# Side-chain changes in a minibinder against a Bacteroidales hydrolase

The target is a hydrolase from Bacteroidales: MIIAVDFDGTIHDGQWPGIGRPLPNAREEINALRAEGHYIIIWTCREGRRQTEMVNWLLEQDIHFDRVNDHRPDQVTAYGSDARKVYAHCYVDDKNAGGMLPWKDIALWIRRQEAAYKAAMEGVGKEGTA

The starting design is a 65-residue minibinder: QLRTYYRVRLLILKNGDPDDPVEEEREFYAYPEPSGKWRVELGPGSDRSFLADGENFVILSRVQA

The predicted pose of the binder on its target:
């Protein structure tokens, strides 16, 4: 899946504009999800040198990601648009209307969604065309 | 050959001070895009990357002419 992940308050606990410590399990679960084939996009309000500071910090913490504030290239090609909203199957943000789950629960939910999607795709293939 | 690469180092804000940018030791490969921004690659042979304005990094050298 494509997963868009906010940075401030979502990956680390620091006060703006600073960067603090990684949230519990953020590094471990992000890296595990990426190793399982998920595509990680950092979707942040940081810009300029605060954004390059974020990138450097993520690399120092060994937190793996694919892009920052940018679509996965195949999504731009497929939809013919480069909208300001980053396309993702899942959005992880501490500002979500219901709040943010602990990282272990987020990862579990994502794995369940992927399993359900794969099961649905297998069912469609078995039914064939009518 | 479709593009020229540049070796770059990021400029970052230490402790959020916009008047004291620090050059990071880590080197990256970057190339300009038609948008006027630069594509900075995060690792060798990887499609992991981010876009940056040219003022947010230092160009060290050009990779081949």
């Amino acid at each position: 899946m494509i997963i868009a992940v906010d940075f401030d308050g979502t990956i680390h606990d620091g006060q703006w504009p600073g960067i603090g410590r990684p949230l519990p399990n953020a590094r471990e679960e992000i890296n595990a999800l990426r190793a399982e084939g998920h595509y990680i996009i950092i979707w942040t309000c940081r810009e300029g040198r605060r954004q390059t500071e974020m990138v450097n910090w993520l690399l120092e913490q060994d937190i793996h990601f694919d892009r920052v504030n940018d679509h996965r290239p195949d999504q731009v090609t497929a939809y013919g648009s480069d909208a300001r909203k980053v396309y993702a199957h899942c959005y992880v943000d501490d500002k979500n209307a219901g709040g943010m789950l602990p990282w272990k629960d987020i990862a579990l939910w994502i794995r369940r969604q992927e399993a359900a999607y794969k099961a649905a795709m297998e069912g469609v293939g078995k039914e064939g065309t009518a | 050959q479709l593009r020229t690469y540049y070796r770059v180092r990021l400029l970052i804000l230490k402790n959020g001070d916009p008047d004291d940018p620090v050059e990071e030791e880590r080197e990256f490969y970057a190339y300009p895009e038609p948008s006027g921004k630069w594509r900075v690659e995060l690792g060798p042979g990887s499609d992991r990357s981010f876009l940056a304005d040219g003022e947010n990094f230092v160009i060290l050298s050009r990779v081949q002419a």

The site centres on a target helix running from Arg49 to Leu59 and a loop running from His64 to Asp70. It combines nonpolar side chains, such as Val55, Leu59 and Val68, with charged ones, such as Arg49, Asp66 and Arg67. The binder meets it with several strands and the loops between them.

All structures here are computed, and each effect reflects a model's assessment of the interface rather than a measurement. Every step modifies the best design so far and is compared with it.

## Step 1: Arg26Met

With Arg26Met, in its third strand, the binder is predicted to bind far worse. Arg26 rests against target Leu59, whereas the variant cannot be placed reliably on the target. Methionine should also suit a leucine neighbour, so this contact alone does not explain the loss. Arg26 stays.

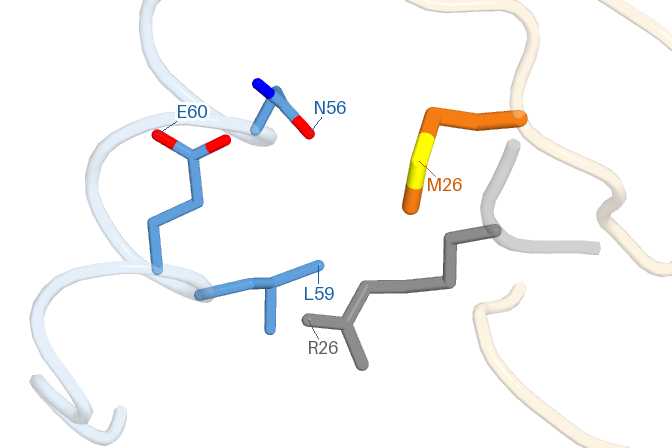
Arg26Met overlaid on the earlier pose, with the old side chain gray, the new one orange, and target Asn56, Leu59 and Glu60 blue. Only one of the repeated predictions is pictured each time, with dashes for its possible hydrogen bonds; some don't hold up in repeat predictions, and the text doesn't count them.

## Step 2: Arg48His + Asn56Asp

The loop changes Arg48His + Asn56Asp bring a large predicted loss. Binder Arg48 touches target Arg34 and Asp66 and hydrogen-bonds to the Phe65 backbone, while binder Asn56 lies against target Gly48. The variant has no dependable modelled position, and neither change can be blamed separately. Both are dropped.

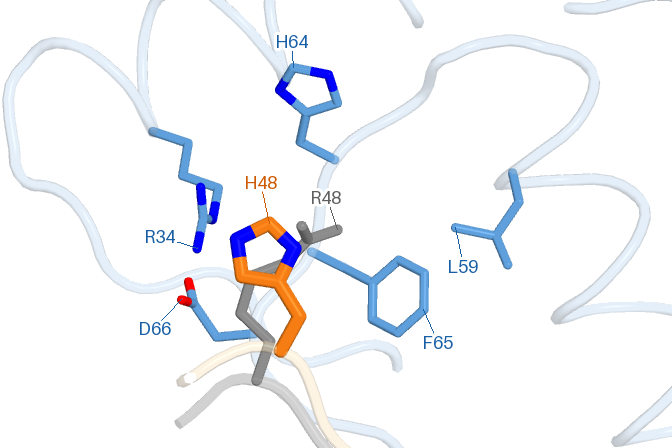
Arg48His beside target Arg34, Leu59, His64, Phe65 and Asp66.

## Step 3: Asp47Ser

The loop variant Asp47Ser is predicted to bind much worse. Binder Asp47 sits near target Asp66, so removing its charge might be expected to ease repulsion. Instead, the binder's placement becomes uncertain, for reasons the contacts do not reveal. The starting design stands.

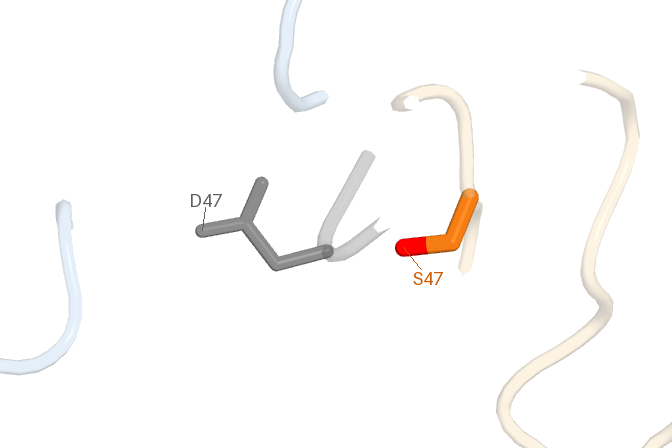
Asp47Ser overlaid on the earlier pose, with no target residue near enough to draw.

## Step 4: Gly54Pro

Gly54Pro, in a binder loop, gives a predicted gain and is carried forward. Neither residue keeps a steady contact with the target, but the surroundings shift. Binder Asp47 and Ser49 gain hydrogen bonds with target Arg67, and binder Asn56 reaches target Arg49, although binder Glu24 loses its hydrogen bond to target Asn56. Proline restricts the backbone far more than glycine and may hold the loop in a useful shape.

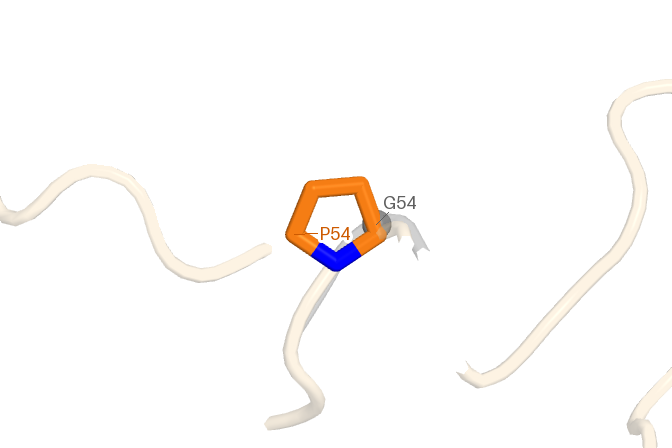
Gly54Pro, with no target residue close enough to appear.

## Step 5: Leu10Asn

A large predicted loss follows Leu10Asn, in the first strand. Both side chains touch target Thr52, but the variant loses the contact between binder Asn56 and target Arg49. An amide is costly to bury without hydrogen-bond partners, so this position probably needs the nonpolar surface of leucine, which is retained.

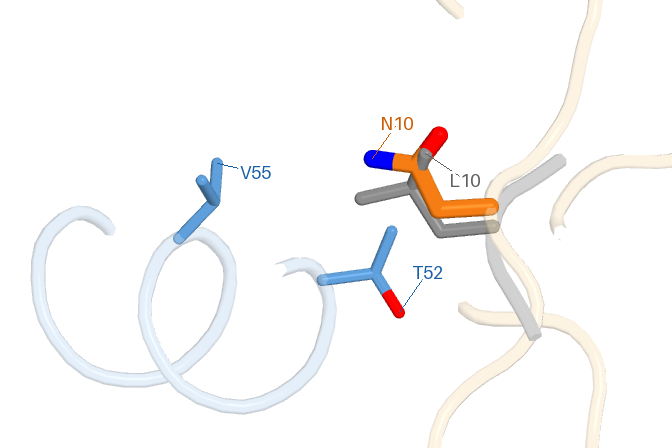
Leu10Asn with target Thr52 and Val55.

## Step 6: Leu13Pro

Leu13Pro, further along that strand, is predicted to bind better and joins Gly54Pro in the best design so far. Leucine lies against target Arg49 and Arg50. Proline meets Arg49 and Glu53 instead, while binder Pro18 takes up contact with Arg50. The benefit may come from reseating this stretch of the binder along the helix.

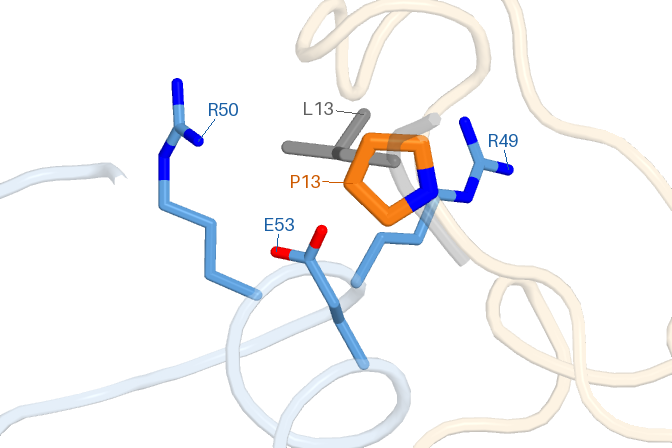
Leu13Pro with target Arg49, Arg50 and Glu53.

## Step 7: Arg48Phe + Phe50Ile

Together, Arg48Phe + Phe50Ile produce a predicted loss and are set aside. Binder Phe48 touches target Leu59, Phe65 and Asp66 but cannot supply arginine's hydrogen bond to the Phe65 backbone. Ile50, in the fifth strand, keeps the contacts with target Val55 and Val68. Nearby, binder Leu42 leaves target Phe65, and binder Asp47 loses hydrogen bonds with target Tyr39 and Arg67. This variant alone cannot separate the two changes.

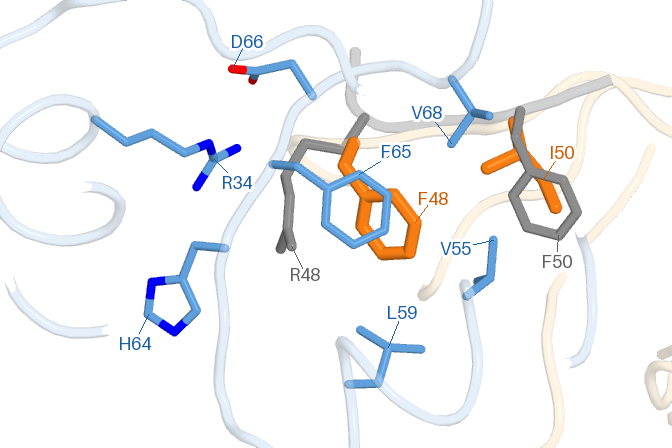
Arg48Phe + Phe50Ile among target Arg34, Val55, Leu59, Phe65, Asp66 and Val68.

## Step 8: Phe50Ile

On its own, Phe50Ile leaves predicted binding about the same and is not adopted. Isoleucine covers target Val55 and Val68 as phenylalanine does, so an aromatic ring seems unnecessary. The previous loss therefore points to Arg48Phe, perhaps through the missing hydrogen bond.

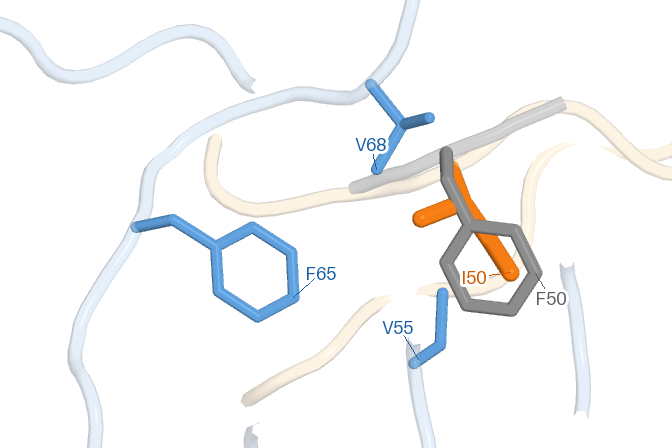
Phe50Ile with target Val55, Phe65 and Val68.

## Step 9: Pro21Glu

The design carrying Pro21Glu, in the second strand, is predicted to bind worse. Glutamate forms a salt bridge with target Arg49, where proline simply rests against it, and binder Leu11 also comes into contact. However, Arg49 loses its backbone hydrogen bond with binder Pro18 and its packing with binder Asn56. The new charge pair apparently does not repay that disturbance, and Pro21 stays.

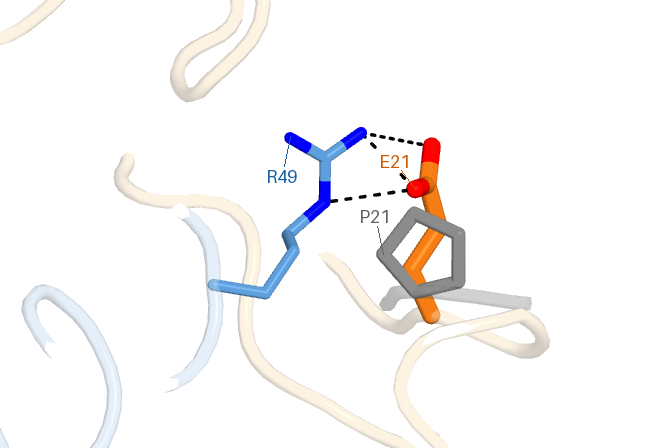
Pro21Glu beside target Arg49.

## Step 10: Pro21Glu + Glu55Tyr

Pro21Glu + Glu55Tyr also gives a predicted loss. The same salt bridge forms, and the same contacts with target Arg49 disappear. In the binder loop, Tyr55 preserves the backbone hydrogen bond to Arg49, a bond that needs no particular side chain. Tyrosine does not rescue Pro21Glu, and neither is kept.

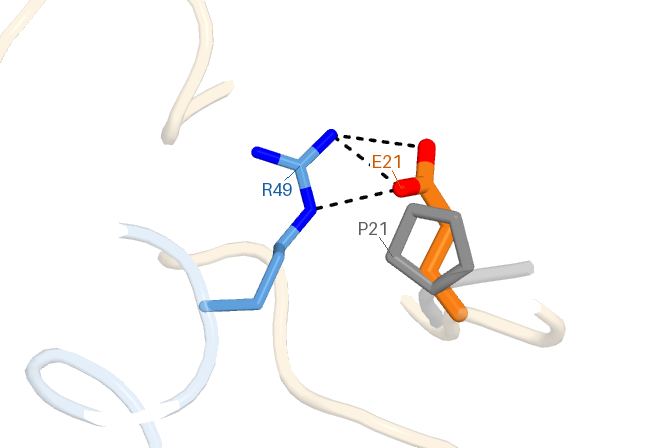
Pro21Glu in the paired variant, with target Arg49.

## Step 11: Glu24Thr + Asp47Ser

With the loop changes Glu24Thr + Asp47Ser, the design is predicted to bind better, and both are carried forward. Thr24 still touches target Asn56 but removes a negative charge near target Glu60. Ser47 only grazes target Asp66 and Arg67, giving up aspartate's hydrogen bonds with Tyr39 and Arg67 and its salt bridge to Arg67. Binder Leu42, Arg48 and Ser49 also shed contacts.

Relief of repulsion at position 24 is a plausible cause, but Glu24Thr is not tested alone. Asp47Ser gives a large predicted loss in step 3, so its effect may depend on the surrounding sequence.

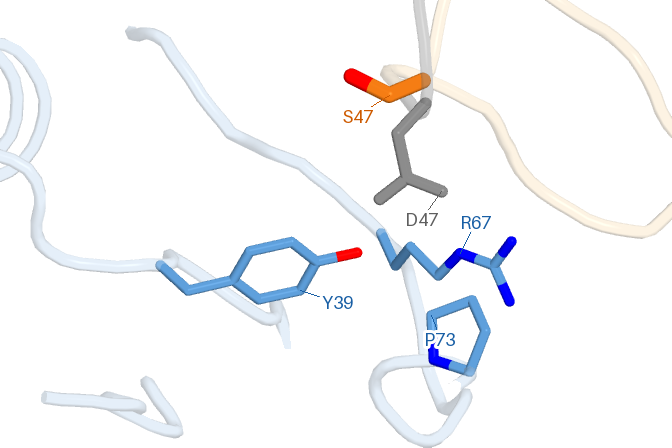
Asp47Ser with target Tyr39, Arg67 and Pro73.

## Step 12: Asn56Pro

Asn56Pro, in a binder loop, leads to a large predicted loss and is discarded. Proline keeps contact with target Gly48 and Arg49 and adds Thr52, but lacks asparagine's hydrogen bond to Arg49. Binder Glu55 also trades its backbone hydrogen bond to that arginine for a salt bridge. These hydrogen bonds seem to matter more than what replaces them.

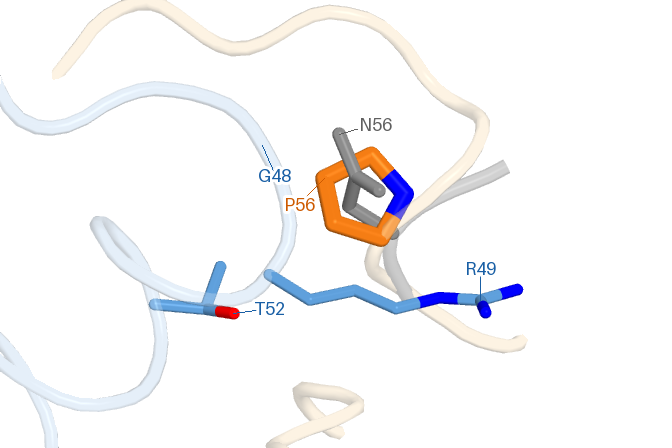
Asn56Pro with target Gly48, Arg49 and Thr52.

## Step 13: Ile12Val

Predicted binding is essentially unchanged by Ile12Val, in the first strand. Both residues sit against target Thr52 and Glu53. Valine is likewise branched and nonpolar, and isoleucine's extra carbon appears to add little. The best design so far keeps Ile12.

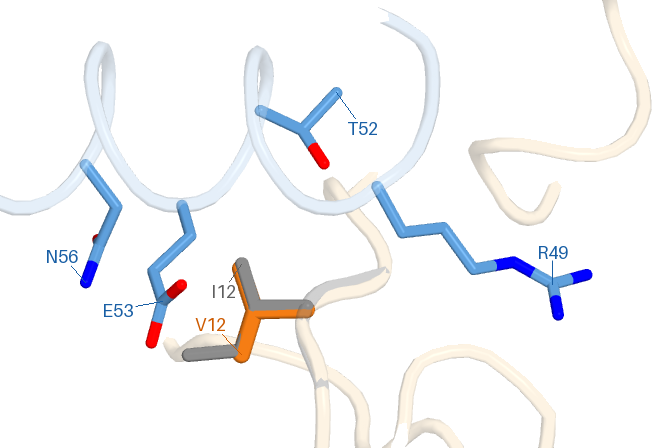
Ile12Val with target Arg49, Thr52, Glu53 and Asn56.

## Step 14: Arg39Trp + Phe50Val

Arg39Trp + Phe50Val, in the fourth and fifth strands, is predicted to bind worse. Tryptophan lies against target Arg67 and Asp70, removing a like charge near the former but also the salt bridge to the latter. Valine reaches target Val68 but no longer Val55. Elsewhere, binder Leu42 and Ser47 gain contacts, while binder Asn56 loses its hydrogen bond to target Arg49. Either change could be responsible, and both are dropped.

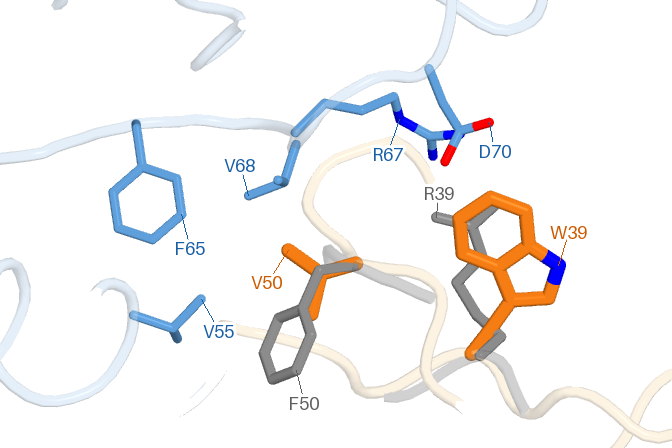
Arg39Trp + Phe50Val with target Val55, Phe65, Arg67, Val68 and Asp70.

## Step 15: Ile12Arg

For Ile12Arg, the predicted loss is large. Isoleucine fits against target Thr52 and Glu53, and although arginine could in principle pair with that glutamate, no reliable complex emerges. Since valine is tolerated, the position probably calls for a compact nonpolar side chain. Ile12 remains.

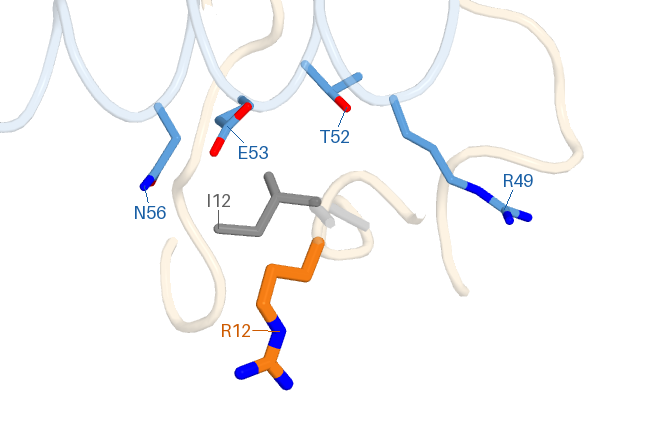
Ile12Arg overlaid on the earlier pose, with target Arg49, Thr52, Glu53 and Asn56.

## Step 16: Ile12Arg + Asn56Asp

Ile12Arg + Asn56Asp is predicted to bind far worse and is not kept. Aspartate might attract target Arg49, to which binder Asn56 hydrogen-bonds, but the modelled arrangement is too uncertain to read. Ile12Arg alone suffices for such a loss, leaving the effect of Asn56Asp unresolved.

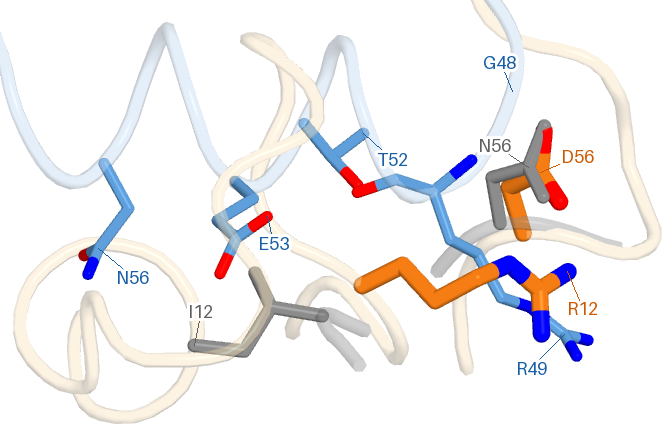
Ile12Arg + Asn56Asp overlaid on the earlier pose, with target Gly48, Arg49, Thr52, Glu53 and Asn56.

## Step 17: Leu11Pro

Leu11Pro, in the first strand, causes a large predicted loss and is rejected. Leu11 makes a backbone hydrogen bond to target Thr52, whereas the variant finds no convincing position on the target. Proline lacks a backbone amide hydrogen and may break that bond or distort the strand.

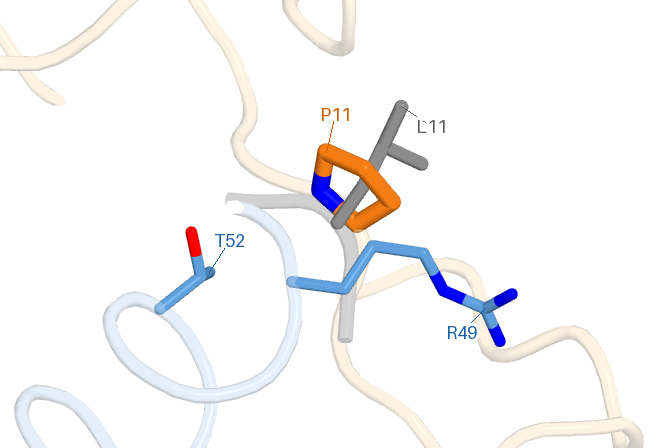
Leu11Pro with target Arg49 and Thr52.

## The resulting design and the needs of the site

The best design overall comes from step 11 and carries Leu13Pro + Glu24Thr + Asp47Ser + Gly54Pro. It is predicted to bind far better than the start, and its interface is modelled with confidence.

Its sequence is: QLRTYYRVRLLIPKNGDPDDPVETEREFYAYPEPSGKWRVELGPGSSRSFLADPENFVILSRVQA

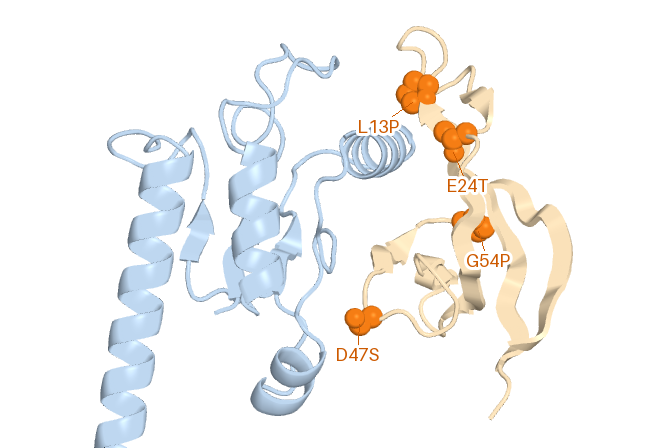
The whole final complex, with the target pale blue, the binder pale orange and the side chains that differ from the start as orange spheres.

Along the target helix, the predictions favor nonpolar binder side chains around Thr52: leucine at position 10 and isoleucine or valine at 12, with the backbone of 11 free to hydrogen-bond. Binder Arg26 and Phe28 cover target Leu59, and methionine is a poor substitute at 26. Around target Arg49, the favored arrangement combines binder prolines at 13, 18 and 21 with hydrogen bonds from Asn56 and the backbone at 55.

At the target loop, the predictions favor binder Arg48, which bonds to the Phe65 backbone, and phenylalanine or isoleucine at 50, large enough to span target Val55 and Val68. Binder Ser49 pairs backbones with target Asp66, and binder Arg39 forms a salt bridge with target Asp70. Small neutral residues at binder positions 24 and 47 are supported only as a pair.

The predictions argue against asparagine at 10, arginine at 12, and gaining a salt bridge to target Arg49 at the expense of its existing hydrogen bonds. Proline has to be judged by position: it is favored at 13 and 54, but disfavored at 11 and 56, where the original residue hydrogen-bonds to the target.